Editing a nanobody against the hydrogenase maturation factor HypA

The target was bacterial HypA, with the sequence: MHELSLAQEIAHLVLNVAAQKGAKSVLRIELEIGELSFLSLEQVKFWLKACLEGTIASKAEVILLTVKPVVRCDSCGYEGDIQVEETEVLHFILPVLLCPGCGSDRVEVVQGRDCILRRIEVEV

The starting binder was a nanobody of 115 residues: QVQLQESGGGLVQAGGSLRLSCAASGSIFSIGMLTWYRQAPGKQREWVATMTRGGKLYYASSVEGRFTLSRDNAKNTVYLQMNSLKPEDTAVYYCNLGLDIDNYWGQGTQVTVSS

A model of the two together, with the target as the first chain:
Amino acid sequence: MHELSLAQEIAHLVLNVAAQKGAKSVLRIELEIGELSFLSLEQVKFWLKACLEGTIASKAEVILLTVKPVVRCDSCGYEGDIQVEETEVLHFILPVLLCPGCGSDRVEVVQGRDCILRRIEVEV
Amino acid sequence: QVQLQESGGGLVQAGGSLRLSCAASGSIFSIGMLTWYRQAPGKQREWVATMTRGGKLYYASSVEGRFTLSRDNAKNTVYLQMNSLKPEDTAVYYCNLGLDIDNYWGQGTQVTVSS
Repeated sequence: MHELSLAQEIAHLVLNVAAQKGAKSVLRIELEIGELSFLSLEQVKFWLKACLEGTIASKAEVILLTVKPVVRCDSCGYEGDIQVEETEVLHFILPVLLCPGCGSDRVEVVQGRDCILRRIEVEV
Repeated sequence: QVQLQESGGGLVQAGGSLRLSCAASGSIFSIGMLTWYRQAPGKQREWVATMTRGGKLYYASSVEGRFTLSRDNAKNTVYLQMNSLKPEDTAVYYCNLGLDIDNYWGQGTQVTVSS
């Protein structure tokens, strides 16, 4: 499960950063979740809380922010938003990214593919 | 340093049972979150089951009702009882122990279910 594996990585990072800061507790955890990651926000939050159970971050407020994809077109130089819709065919997602300016498939995802730990708030 | 050792894998006919063990060196096992994963050849690693620090049990839908987690804190061991095995359960099974800032993996144990 992608969400559990990700939650374990995030929990490790949160606790490592908190320990480096000498924190007594973690008060808030903010994540940015790219739409192109196709992660379930509810499952990420659920597993992150489960991973943090019994730690100094067990009572932290978990905030999830969705990040829209941004692409750069190698053909026409477009850089900007793109609309992405999931397909439900055969229980998998195969997004095709086309430049909204010229229709080229030579686009690079600049933003909106990853899950990123944005910040934590701690009590020292 | 914590080391994990899986055991109990092997060859079994469909419908059969196996019990996997994940044994940890040291006494910090009981304060961790233990997860079983499996990986079939050419496929991504798949979540199987999790025991949280609080002792709550979670199972993937593909194994729920057939697989059961338990633990023996005196032996620093978590068990995965696998019943009604199917050929689709064929994989290398790994245990993972998550502690505060540490994350430990075993080497894996092969489970092969023949039809």

The site was a largely helical surface of HypA. One stretch supplied L4, Q8, A11, H12, L15 and N16, another supplied F46, W47, A50 and C51, and M1 and E53 lay in loops. Residues are numbered sequentially along each chain, without an antibody numbering scheme. All structures here were computed, so every effect on binding is a prediction and not a measurement.

In the starting model, the binder's M33 in CDR1 rested on target C51. From CDR2, T50 lay against target W47 and Y58 against F46 and W47, while T52 hydrogen-bonded to E53 and R53 to the backbone of C51. In CDR3, N96 hydrogen-bonded to target Q8, and I101 touched L15 and bonded to H12 through its backbone. The framework also took part: Y37 bonded to target Q8, and the binder's own W47 met target M1, L4 and W47. Each variant was compared with the parent, the best design up to that point, and edits always refer to binder residues.

T52→Y was expected to hurt binding. The threonine in CDR2 had hydrogen-bonded to target E53, and with tyrosine the complex could not be modeled reliably. Tyrosine also has a hydroxyl, but carries it at the far end of a ring, probably out of position for the same bond.

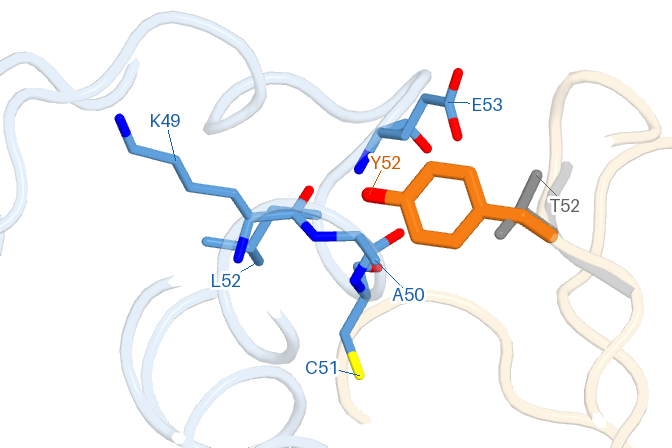
T52→Y laid onto the parent's pose near target A50, C51 and E53, with the old side chain gray, the new one orange and target residues blue. These views use one predicted model apiece and draw its polar contacts as dashes; some don't hold up in repeat predictions, and the text doesn't count them.

R53→F, at the next position in CDR2, was also predicted to hurt. Arginine had donated a hydrogen bond to the backbone of target C51, which a phenyl ring cannot do. The variant had no well-defined placement, so the loss of that bond is a plausible cause only.

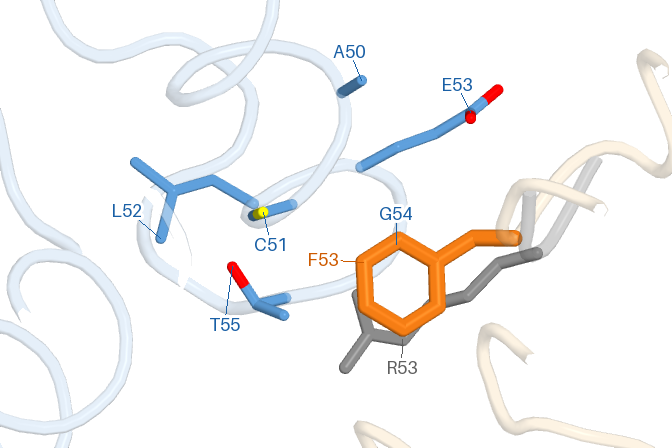
R53→F laid onto the parent's pose beside target C51, L52 and E53.

For R53→Y/G54→M, the expected effect was harmful. The pair removed the arginine that bonded to target C51 and added a long side chain where glycine had only grazed E53. No dependable pose emerged, and the two edits could not be judged separately.

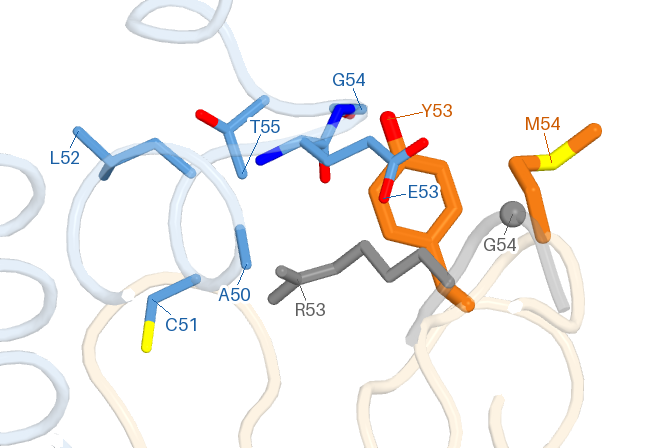
R53→Y/G54→M laid onto the parent's pose near target C51, E53 and G54.

M33→F/Y58→M was expected to hurt. In the parent, M33 touched target C51 and Y58 covered F46 and W47. Both replacements were hydrophobic, yet the binder's position became uncertain. Shape may have mattered at either site, since one edit stiffened a flexible side chain and the other removed a flat ring.

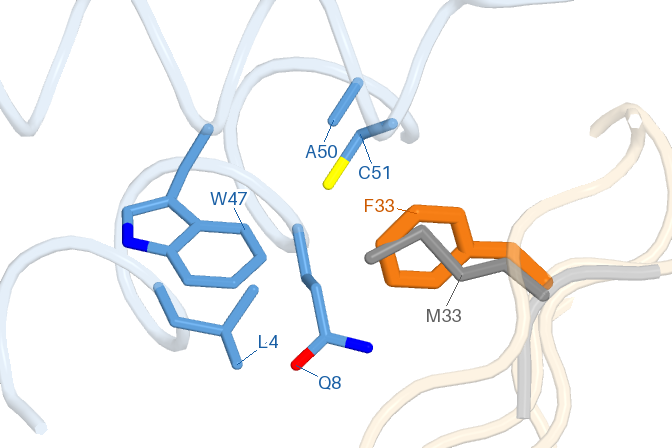
M33→F with target W47, A50 and C51.

With R53→A, predicted binding suffered. A methyl group cannot reach out to bond with the backbone of target C51, and the model failed to settle on a pose. Since a small residue had now fared poorly too, crowding alone was an unlikely explanation for the results at position 53.

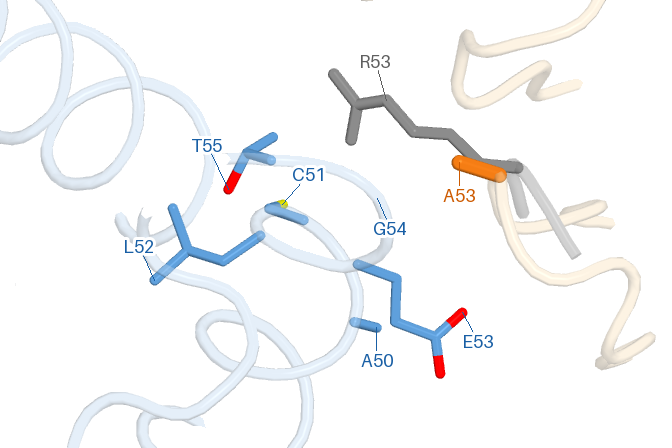
R53→A beside target C51 and E53.

R53→K was likewise expected to hurt, and gave no trustworthy complex. Lysine keeps the positive charge but lacks arginine's broad, planar set of hydrogen-bond donors. This parent appeared to depend on the particular way arginine met the backbone of target C51.

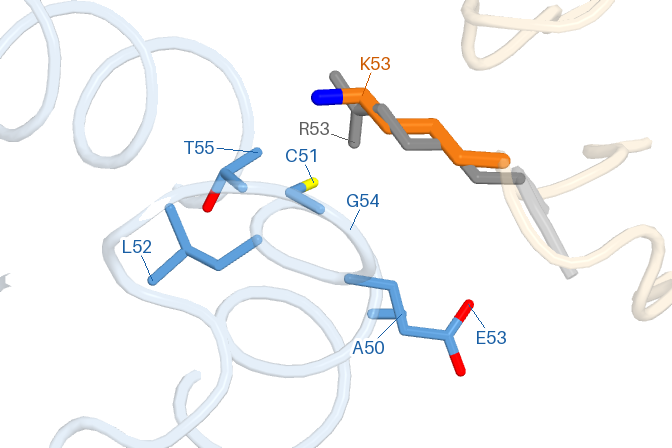
R53→K beside target C51 and E53.

N96→G, in CDR3, was predicted to hurt. The asparagine amide had hydrogen-bonded to target Q8. Glycine removed that group and may have loosened the base of the loop, although the pose was too uncertain to show either effect.

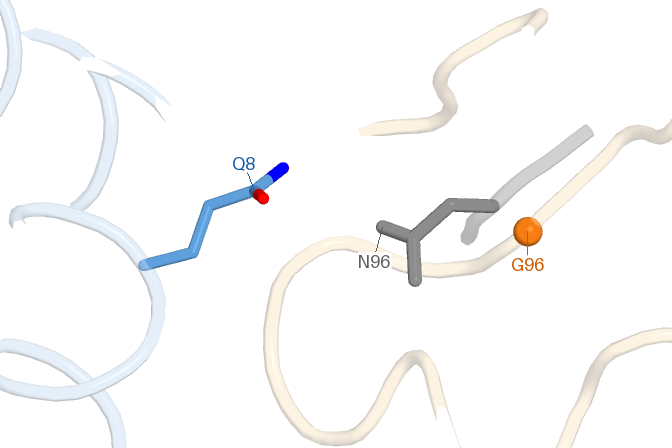
N96→G with target Q8.

The prediction for N96→I was unfavorable as well. Isoleucine has roughly the bulk of asparagine but offers target Q8 no polar partner, and again the binder could not be placed with assurance. The two substitutions suggested that the bond to Q8 helped hold the starting arrangement.

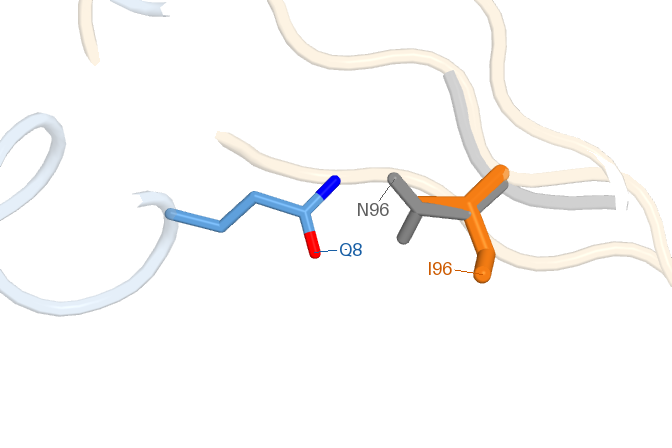
N96→I with target Q8.

Y58→E was expected to hurt. Tyrosine had lain against the rings of target F46 and W47, and the variant lacked a credible pose. A carboxylate is costly to strip of water and gains little from such a surface, which probably made it a poor match.

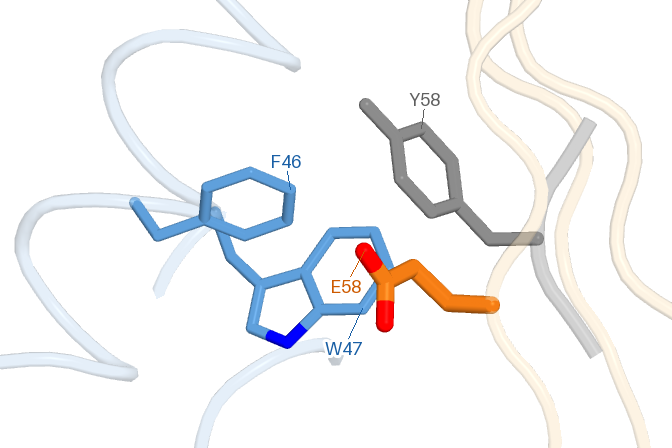
Y58→E with target F46 and W47.

T35→A/G54→E was predicted to hurt, leaving the complex poorly defined. T35 in CDR1 had only brushed target L4 and Q8, and G54 had brushed E53, so the old contacts explained little. Repulsion between the new glutamate and target E53 was possible, but neither edit was tested alone.

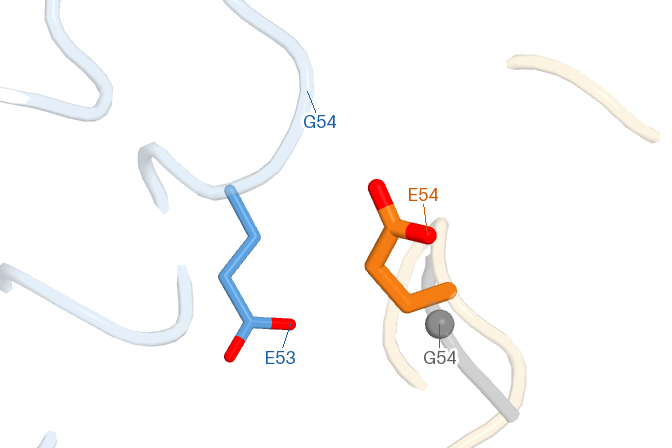
G54→E near target E53 and G54.

R53→Y/D102→Q was also expected to hurt. It gave up the arginine's bond to target C51 and neutralized a CDR3 aspartate that scarcely reached H12. No firm pose resulted. This matched the earlier replacements of R53 and left the effect of glutamine unknown. The starting design remained the parent.

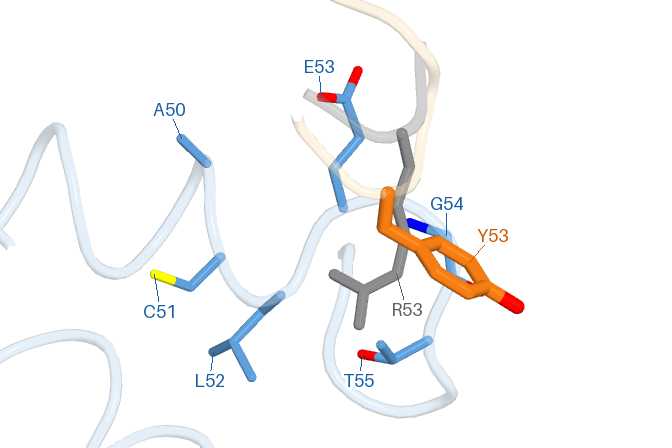
R53→Y beside target C51 and E53.

G98→F was expected to help, and the variant became the parent. Glycine at this CDR3 position had made no lasting contact, whereas the phenyl ring settled against target A11, H12 and C51. Alanine's small side chain leaves room on a helix surface, and the ring probably filled that room while linking the two helical stretches of the site.

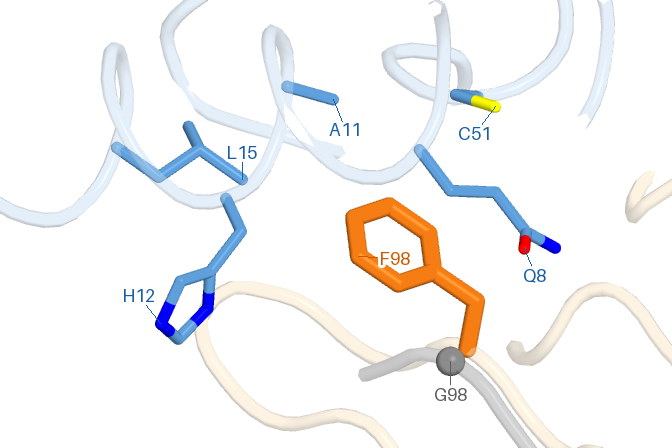
G98→F among target Q8, A11, H12, L15 and C51.

Y58→V, made with F98 in place, was predicted to help and was carried forward. Valine kept the contacts with target F46 and W47, showing that a compact nonpolar group could serve here. The surrounding interface also shifted. Binder T52 now rested on target A50, K56 rested on F46, and the backbone of R53 bonded to E53, while the bonds from R53 to C51 and from N96 to Q8 disappeared. The smaller residue may have let CDR2 seat differently, making those earlier bonds dispensable.

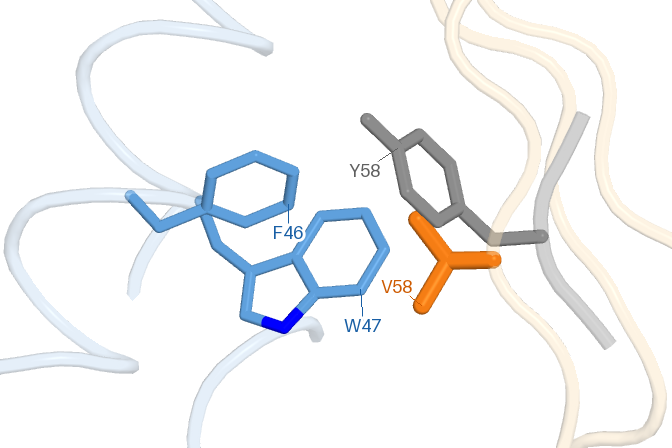
Y58→V with target F46 and W47.

For D100→G, the expected effect was helpful, and this edit too joined the parent. The CDR3 aspartate had made only glancing contact with target L15. Glycine formed a backbone hydrogen bond to H12, although binder I101 no longer packed against that histidine. Removing a charge near leucine, or giving the loop more freedom to bend, could account for the gain.

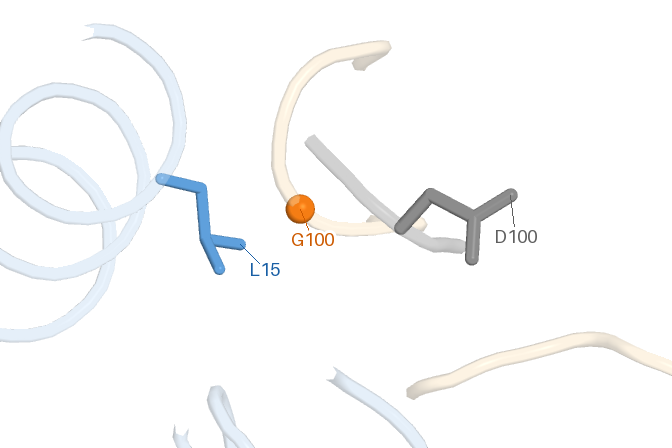
D100→G near target L15.

R53→H/F98→W was expected to make little difference, so the parent stayed. Histidine reproduced arginine's backbone bond to target E53 and its packing on E53 and G54. F98 had by now been lying against target Q8, A11 and C51; tryptophan exchanged A11 for H12 and added a hydrogen bond to the backbone of C51. The extra bond brought no evident net benefit, though opposing effects of the two edits could not be excluded.

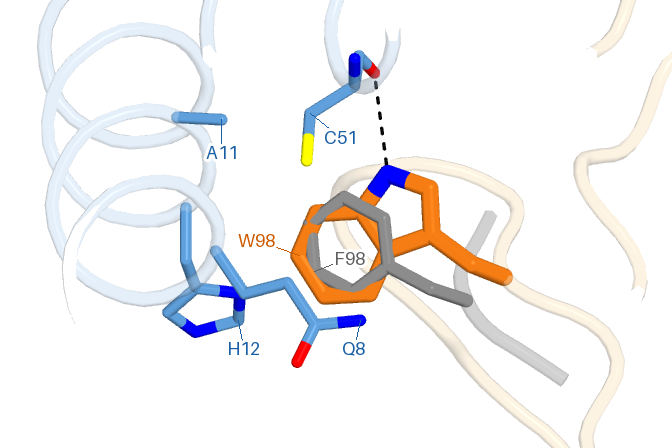
F98→W with target Q8, A11, H12 and C51.

M33→L/R53→A was predicted to help, and both edits were kept. Leucine retained methionine's contacts with target A50 and C51 and also reached W47, plausibly fitting this nonpolar patch more closely. Alanine gave up packing on target E53 and G54 but preserved the backbone bond to E53. Neither edit can be credited alone. Still, R53→A had been harmful by itself in the starting design, and was probably acceptable now because the remaining bond needed no side chain.

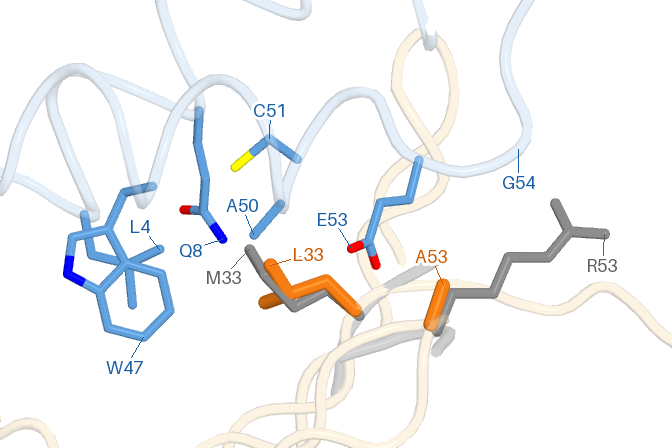
M33→L/R53→A with target W47, A50, C51, E53 and G54.

K56→T left expected binding about the same and was not adopted. The lysine in CDR2 had lain against target F46, which the shorter threonine hardly reached. That contact apparently contributed little.

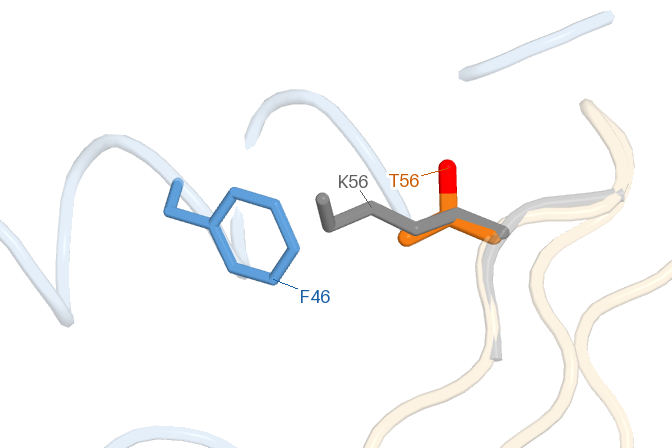
K56→T near target F46.

L33→F/G100→D was expected to hurt severely, and the parent was retained. Phenylalanine touched target L4 in addition to leucine's partners W47, A50 and C51. G100 was only skimming H12 and L15 in this parent, and aspartate made no consistent contact. The contacts alone did not explain so large a loss. The ring may have been too bulky, and the aspartate reversed an earlier helpful edit, but their shares could not be separated.

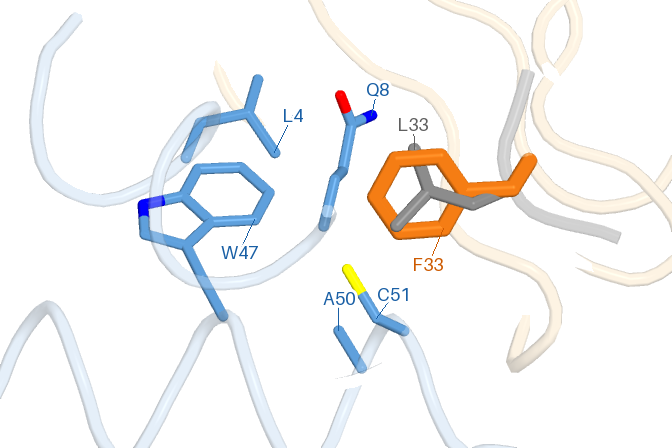
L33→F with target L4, W47, A50 and C51.

The best design carried M33→L/R53→A/Y58→V/G98→F/D100→G. It was predicted to bind far better than the starting nanobody, and its interface was modeled with confidence.

Its sequence was: QVQLQESGGGLVQAGGSLRLSCAASGSIFSIGLLTWYRQAPGKQREWVATMTAGGKLVYASSVEGRFTLSRDNAKNTVYLQMNSLKPEDTAVYYCNLFLGIDNYWGQGTQVTVSS

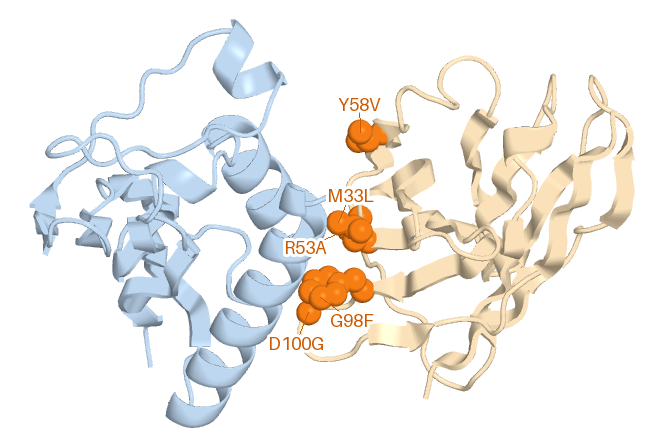
The final complex, with HypA pale blue, the binder pale orange and the side chains that differ from the start as orange spheres.

The predictions favored a binder that covered HypA's helical face with well-fitted nonpolar side chains. Position 98 called for an aromatic ring against target Q8, A11 and C51, and phenylalanine sufficed. Position 58 suited a compact valine against target F46 and W47. Leucine at 33, adopted together with A53, lay on target W47, A50 and C51. Around these, the binder's W47 met target M1 and W47, T50 met target W47, T52 met A50 and I101 met L15, while K56 on F46 appeared replaceable.

At the edges, the favored hydrogen bonds came from the binder's backbone: A53 and G54 to target E53, and I101 to H12. Small residues served in these loops, with alanine adequate at 53 and glycine preferred to aspartate at 100.

The predictions argued against glutamate at 58 and tyrosine at 52, both tested in the starting design. Phenylalanine at 33 and larger residues at 54 also appeared only in poorer variants, though always alongside another edit. Removing the side-chain bonds of R53 or N96 was disfavored in the starting design, yet the improved interface did without both, so the value of each contact had to be judged in the parent at hand.